# Shaping a minibinder for a nucleotidyltransferase

The target is a nucleotidyltransferase family protein from Planctomycetota: MSEQREIAVLKRLTDVLDALGIPYAIGGSIASSMYGTVRFTRDADLGVLPFAPAADRFYNLLKGEFYINEQAMQQALTYCSNFSIIHFGTAFKIDLFILGPSQFEQQILLRSRIVRLGDSDEGDLCFVSPEDVILLKLRQLNEPDANREQQWDDIEGVLLVQGEALDLEYLETWARRLDLNRLLDRAFEETGT

The starting design is a 92-residue minibinder: MTEEDRKIQEALKSIDKDEMQKLYDIALMSKSDEERKRGTREFLKGPKGGKTLRYFVYYLRNKLRKSGDSPHDAEYREILKVLEEVLEEYEQ

Predicted starting complex, target first:
Amino acid sequence: MSEQREIAVLKRLTDVLDALGIPYAIGGSIASSMYGTVRFTRDADLGVLPFAPAADRFYNLLKGEFYINEQAMQQALTYCSNFSIIHFGTAFKIDLFILGPSQFEQQILLRSRIVRLGDSDEGDLCFVSPEDVILLKLRQLNEPDANREQQWDDIEGVLLVQGEALDLEYLETWARRLDLNRLLDRAFEETGT
Amino acid sequence: MTEEDRKIQEALKSIDKDEMQKLYDIALMSKSDEERKRGTREFLKGPKGGKTLRYFVYYLRNKLRKSGDSPHDAEYREILKVLEEVLEEYEQ
Repeated sequence: MSEQREIAVLKRLTDVLDALGIPYAIGGSIASSMYGTVRFTRDADLGVLPFAPAADRFYNLLKGEFYINEQAMQQALTYCSNFSIIHFGTAFKIDLFILGPSQFEQQILLRSRIVRLGDSDEGDLCFVSPEDVILLKLRQLNEPDANREQQWDDIEGVLLVQGEALDLEYLETWARRLDLNRLLDRAFEETGT
Repeated sequence: MTEEDRKIQEALKSIDKDEMQKLYDIALMSKSDEERKRGTREFLKGPKGGKTLRYFVYYLRNKLRKSGDSPHDAEYREILKVLEEVLEEYEQ
């Protein structure tokens, strides 16, 4: 099953991040599939703290298994943006988002959850919270090139599946702070939340 | 793991990973098909170029066969066409 291979590839990356002391949280469609409606995905998204002092070690530990453009990595670390790595054996793409100093980005890691994925594994994976998955995808809907239909489906899936487990006060507070409250209200209305 | 996946993983063990990094850069970062062709031809002049390109073409063929007609893979299909063209020239 291809999902087991992608999870194993992701675990390889997260083991390196753990060994280097780099905090992370898995987001995007993998997180929304875990919390909501499952769908196939060809890539992963991870938020990571800046790791410029460990960048050479990160590259050297992973370059035998992943394509890594060093210039793109250094630019992402310098500007708190993102870069991608691609697993040679599977072509599975992982987007690493360098988390900046904003309160919202810092609390993504503070609110992250440890979850076991798949069969017996020696370790757990760290995921963006369900609430922050919703907020990040709502913010992405405001981007010019957003895949609006798919992002909206993911948001509704998390709302429906999580239901009363969601911290609605947190969601409403941060949606307002991020100027996403109208989109969140629409999502609540369409899901009966 | 499928039998083809096992063959791909086994073949990868014999591939120089620095050469894979170079080929990936050419395939993904080229701004046009002509730049990609030119870069791939130059890559093939190295002593490991043929082996590395054969592996990557084989790998991409198998990955894309399994994925169907996803729009996400459209760029990879175009890349594969260019790499196949250059590989065919090289092997004639």

The site on the target is built mostly from loops and strands. It includes the stretches from K63 to N69 and from I86 to K93, along with R5 on a helix and R42 in a loop. Every structure and outcome here is predicted by a model, and none has been measured.

Each mutant carries one binder mutation and is compared with the working design, the best so far.

## The binder's first two helices and a loop

The starting design has no reliable placement on the target, so its residues have no contacts we can assign. True or false: L28I, in helix 2, would cost the binder some predicted binding?

Result: True, binding is predicted to drop. The mutant has no reliable placement either, so contacts cannot explain the loss.

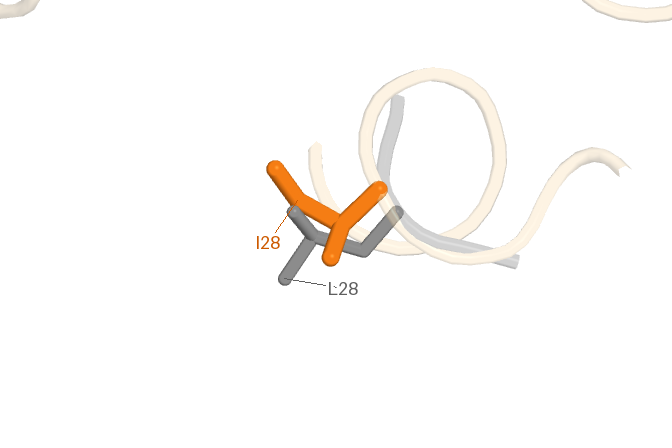
L28I, with the old side chain gray and the new one orange; target residues, blue in other close-ups, are too distant to be drawn. Dashes in these pictures mark polar contacts in a single prediction; the discussion ignores those that don't recur across predictions.

Binder D25, also in helix 2, likewise has no assignable partner. Which word fits the modelled binding of D25Y: stronger or weaker?

Result: Weaker. A small acid becomes a large aromatic, but the complex remains uncertain and so does the cause. D25 stays.

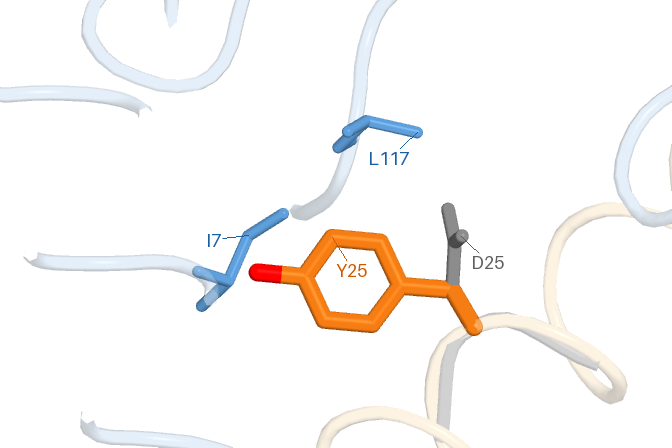
D25Y with target I7 and L117, the old binder overlaid on the mutant's pose.

D73N removes a charge from a binder loop whose contacts are also unknown. What does it do to the predicted interaction?

Result: It loosens the modelled interaction and is set aside. The charge may matter, but there is no trustworthy pose to show how.

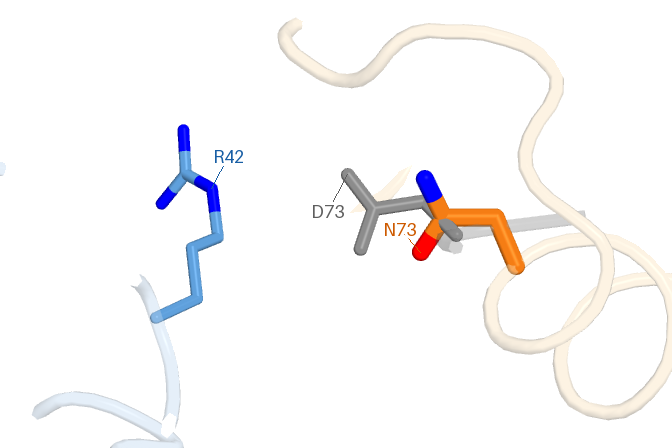
D73N with target R42.

L12S swaps a helix 1 leucine, with no assignable contacts, for a small polar residue. Would this mutant be a stronger or a weaker candidate for binding?

Result: Weaker, the prediction suggests, so L12 stays. The binder still finds no settled position, leaving the reason open.

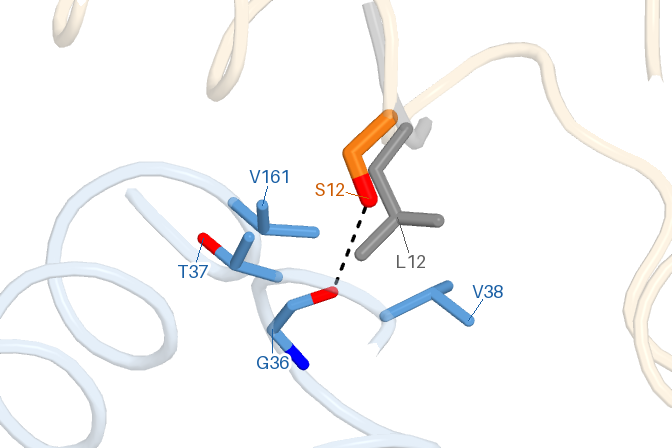
L12S with target G36, T37, V38 and V161, the old binder overlaid on the mutant's pose.

Back in the loop, H72D puts an acid in place of a histidine with no known partner. Is this mutant a weaker or stronger partner for the target?

Result: Stronger, by prediction, and H72D enters the working design. The binder now takes a defined position, yet D72 makes no consistent contact with the target. Extra negative charge might suit target R42, but direct contacts do not explain the gain.

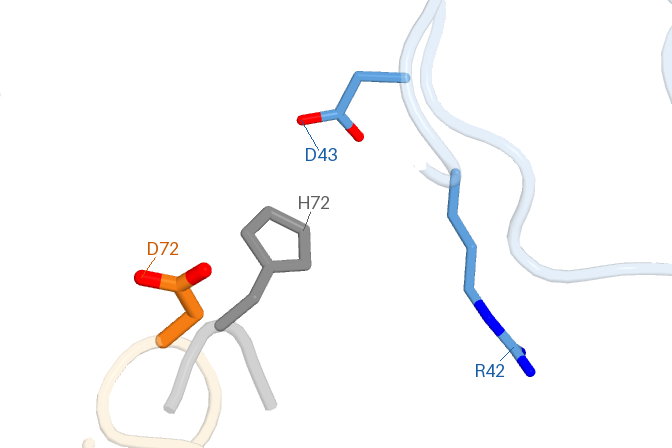
H72D with target R42 and D43.

## The surface around target Y67 and F88

In the working design, Y24 of helix 2 lies against target Y67, I86 and F88. True or false: Y24M would cost some predicted binding?

Result: False; predicted binding is retained. Methionine touches the same three residues, and elsewhere binder D73 gains a salt bridge to target R42. The aromatic ring appears dispensable, but with no clear gain, Y24 stays.

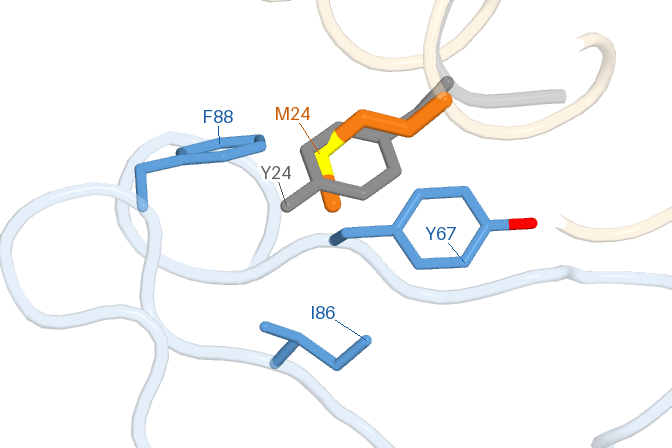
Y24M with target Y67, I86 and F88.

Next door, binder D25 hydrogen-bonds to target Y67 and N69 and rests against that tyrosine. Which word describes the predicted binding of D25G: stronger or weaker?

Result: Weaker, by a large predicted margin, and the binder loses its defined position. Glycine has no side chain to make those bonds and may also destabilize helix 2. D25 is kept.

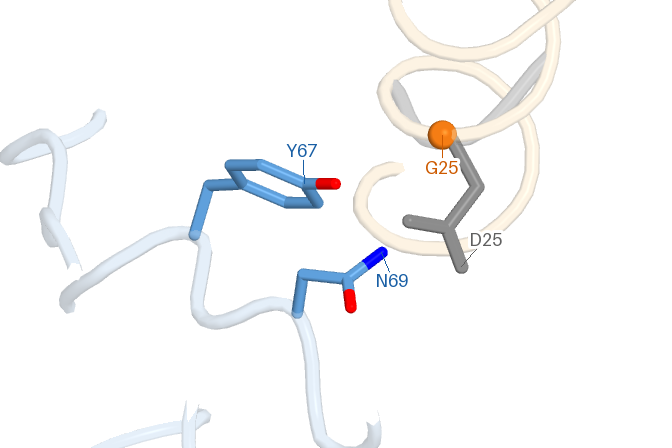
D25G with target Y67 and N69, the mutant overlaid on the working design's pose.

On helix 4, binder Y59 only grazes target F88 and A91. What does Y59V do to the interaction?

Result: It greatly tightens the predicted interaction and joins H72D in the working design. V59 settles against target T90. Elsewhere, binder I8 meets target G89, binder S70 hydrogen-bonds to target R42, and binder Y76 hydrogen-bonds to the backbone of target A91. The bulky tyrosine probably held the surfaces apart, and the compact valine lets several parts of the binder close in.

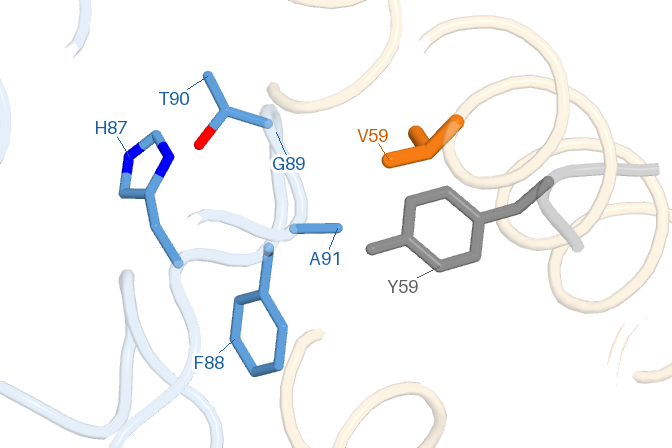
Y59V with target H87, F88, G89, T90 and A91.

Binder Y24 still sits on target Y67, I86 and F88. Would Y24R be a stronger or a weaker candidate for binding?

Result: Far weaker, it seems from the model, with no dependable pose remaining. Burying a charge against these largely nonpolar side chains is probably costly, a cost that methionine avoids. The working design keeps Y24.

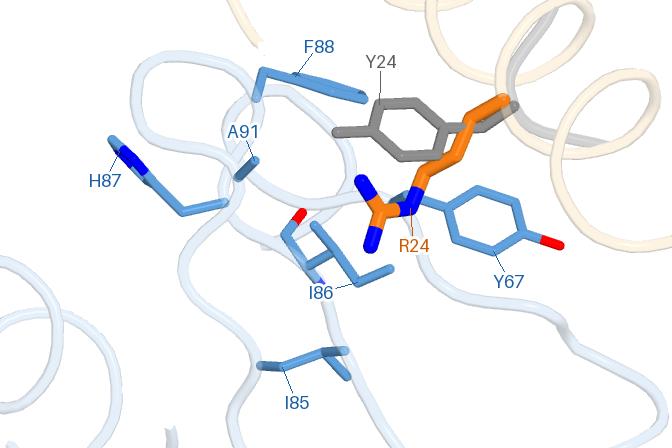
Y24R with target Y67, I86, F88 and their neighbours, the mutant overlaid on the working design's pose.

## The target arginines R42 and R5

In the binder's loop, D73 now makes only glancing contact with target R42. Is D73T a weaker or stronger partner for the target?

Result: Apparently neither; predicted binding is similar, and D73 stays. Threonine brushes the arginine just as lightly. Why did D73N do worse? That mutant lacked both H72D and Y59V, so perhaps binder D72 now supplies enough negative charge, though no mutant tests this directly.

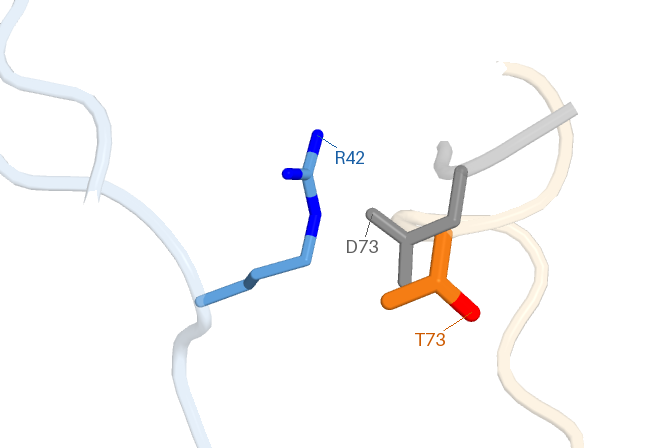
D73T with target R42.

On helix 1, binder Q9 scarcely reaches target R5. True or false: Q9D would cost the binder some predicted binding?

Result: False; it is predicted to gain binding, and Q9D is carried forward. D9 forms a salt bridge with target R5, while binder D5 loses its own bridge to that arginine. One bridge replaces another, so the gain may come from a better-placed charge.

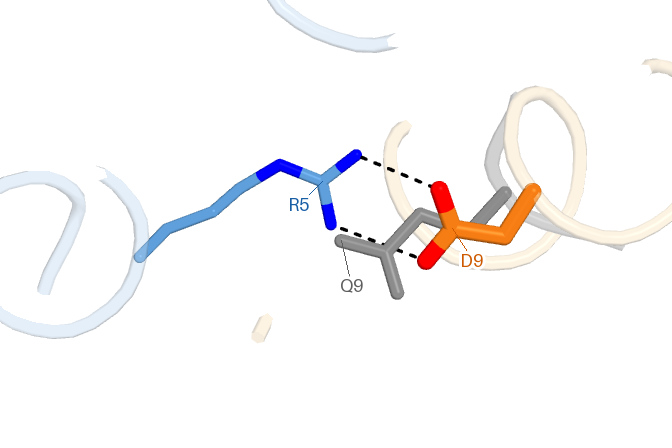
Q9D with target R5.

## Side chains facing the target's aromatic rings

Binder L28, in helix 2, leans on target Y67. Stronger or weaker: which fits the modelled binding of L28S?

Result: Much weaker in the model, so L28 stays. Serine hardly reaches the ring, and binder V59 loses its contact with target T90. The leucine probably helps seat the wider interface. Since L28I also did worse, in the starting design, shape may matter as well as nonpolar character.

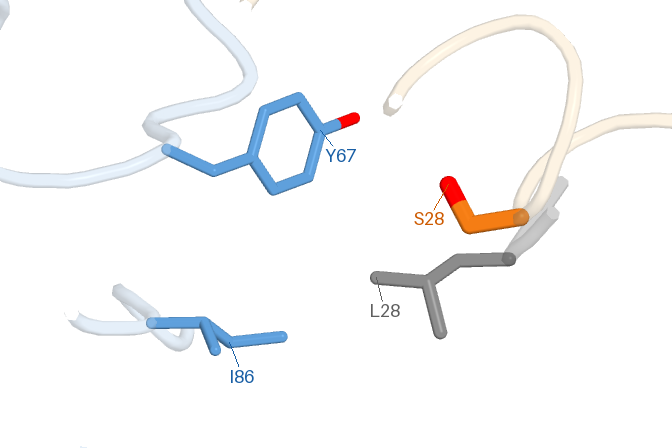
L28S with target Y67 and I86.

Binder L12, in helix 1, rests against target F88. What does L12I do to the interaction?

Result: Nothing notable; the predicted interaction holds, and L12 remains. Isoleucine touches the ring only lightly, while binder D5 regains its salt bridge to target R5. Taken with the earlier loss from L12S, this suggests that the position prefers a sizeable nonpolar side chain but allows some variation in shape.

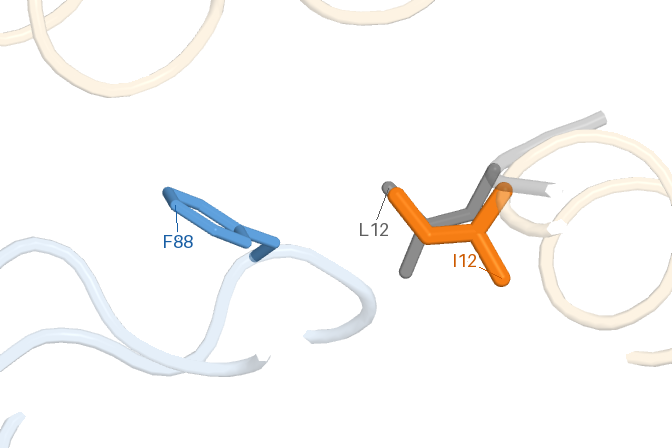
L12I with target F88.

Consider binder Y24 again, covering target Y67, I86 and F88. Would Y24A, which leaves just a methyl group, be a stronger or a weaker candidate?

Result: Neither; it seems equivalent in the prediction and is not adopted. Alanine touches only target Y67, and binder K17 loses contact with target F88. However, binder L28 reaches target I86, binder T2 meets target M1, and binder D5 bridges to target R5, which may compensate. Tyrosine, methionine and alanine all serve here, so arginine's charge looks more damaging than a loss of bulk.

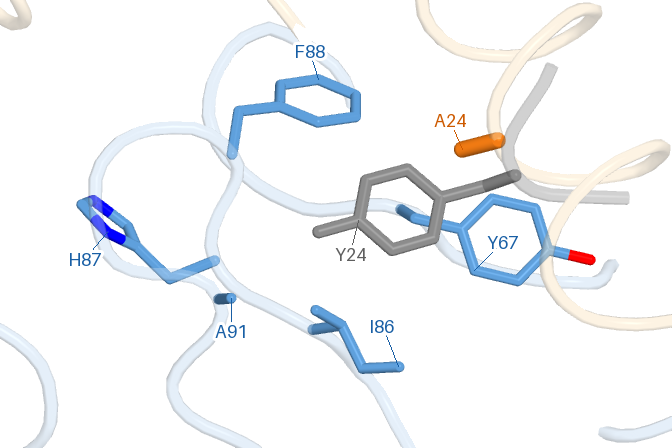
Y24A with target Y67, I86, H87, F88 and A91.

## The loop beside target R42

In the current working design, binder D73 forms a salt bridge with target R42. Is D73Y a weaker or stronger partner?

Result: Apparently neither, as modelled, and D73 is retained. Tyrosine lies against the arginine and hydrogen-bonds to its backbone, while binder D72 takes over the salt bridge. Binder D5 also bridges to target R5, and binder V59 loses contact with target T90. These exchanges seem to balance, with the neighbouring acid covering for the missing charge.

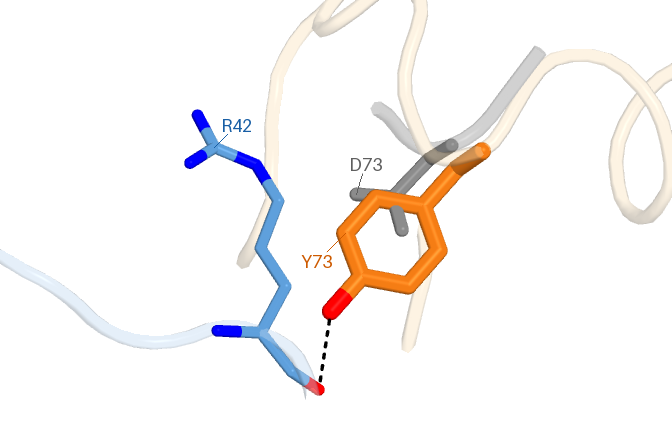
D73Y with target R42.

## The whole interface

The best design overall combines H72D, Y59V and Q9D, and is predicted to bind far better than the start, with a confidently modelled interface.

Its sequence is: MTEEDRKIDEALKSIDKDEMQKLYDIALMSKSDEERKRGTREFLKGPKGGKTLRYFVYVLRNKLRKSGDSPDDAEYREILKVLEEVLEEYEQ

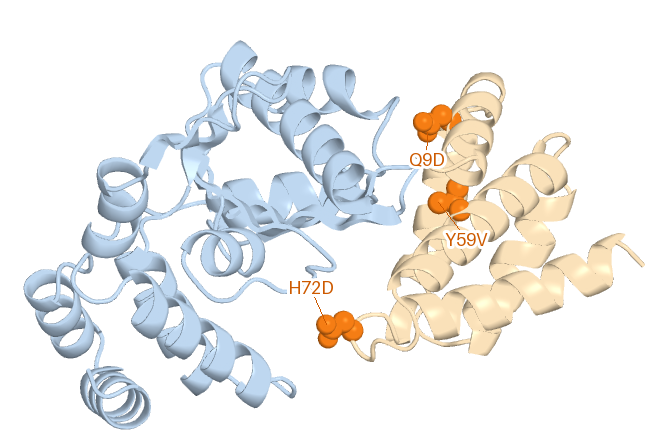
The final complex, with the target pale blue, the binder pale orange and the side chains from Q9D, Y59V and H72D as orange spheres.

What does this target want from a binder? The predictions favor nonpolar cover for target Y67 and F88, supplied by leucine at binder position 28 and leucine or isoleucine at 12. Position 24 accepts uncharged side chains of quite different sizes. At 59, compact valine is strongly favored over tyrosine.

Polar contacts border this patch. The predictions favor aspartate at binder position 25, bonding to target Y67 and N69. Binder Q21 bonds to the backbone of target K63, F66 and I68, though no mutant tests its importance. Acids are favored at binder positions 9 and 72, facing target R5 and R42, while 73 tolerates threonine or tyrosine in designs carrying H72D and Y59V.

Above all, the predictions argue against arginine at binder position 24, glycine at 25 and serine at 28. In the starting design, they also disfavor serine at 12, tyrosine at 25, isoleucine at 28 and asparagine at 73.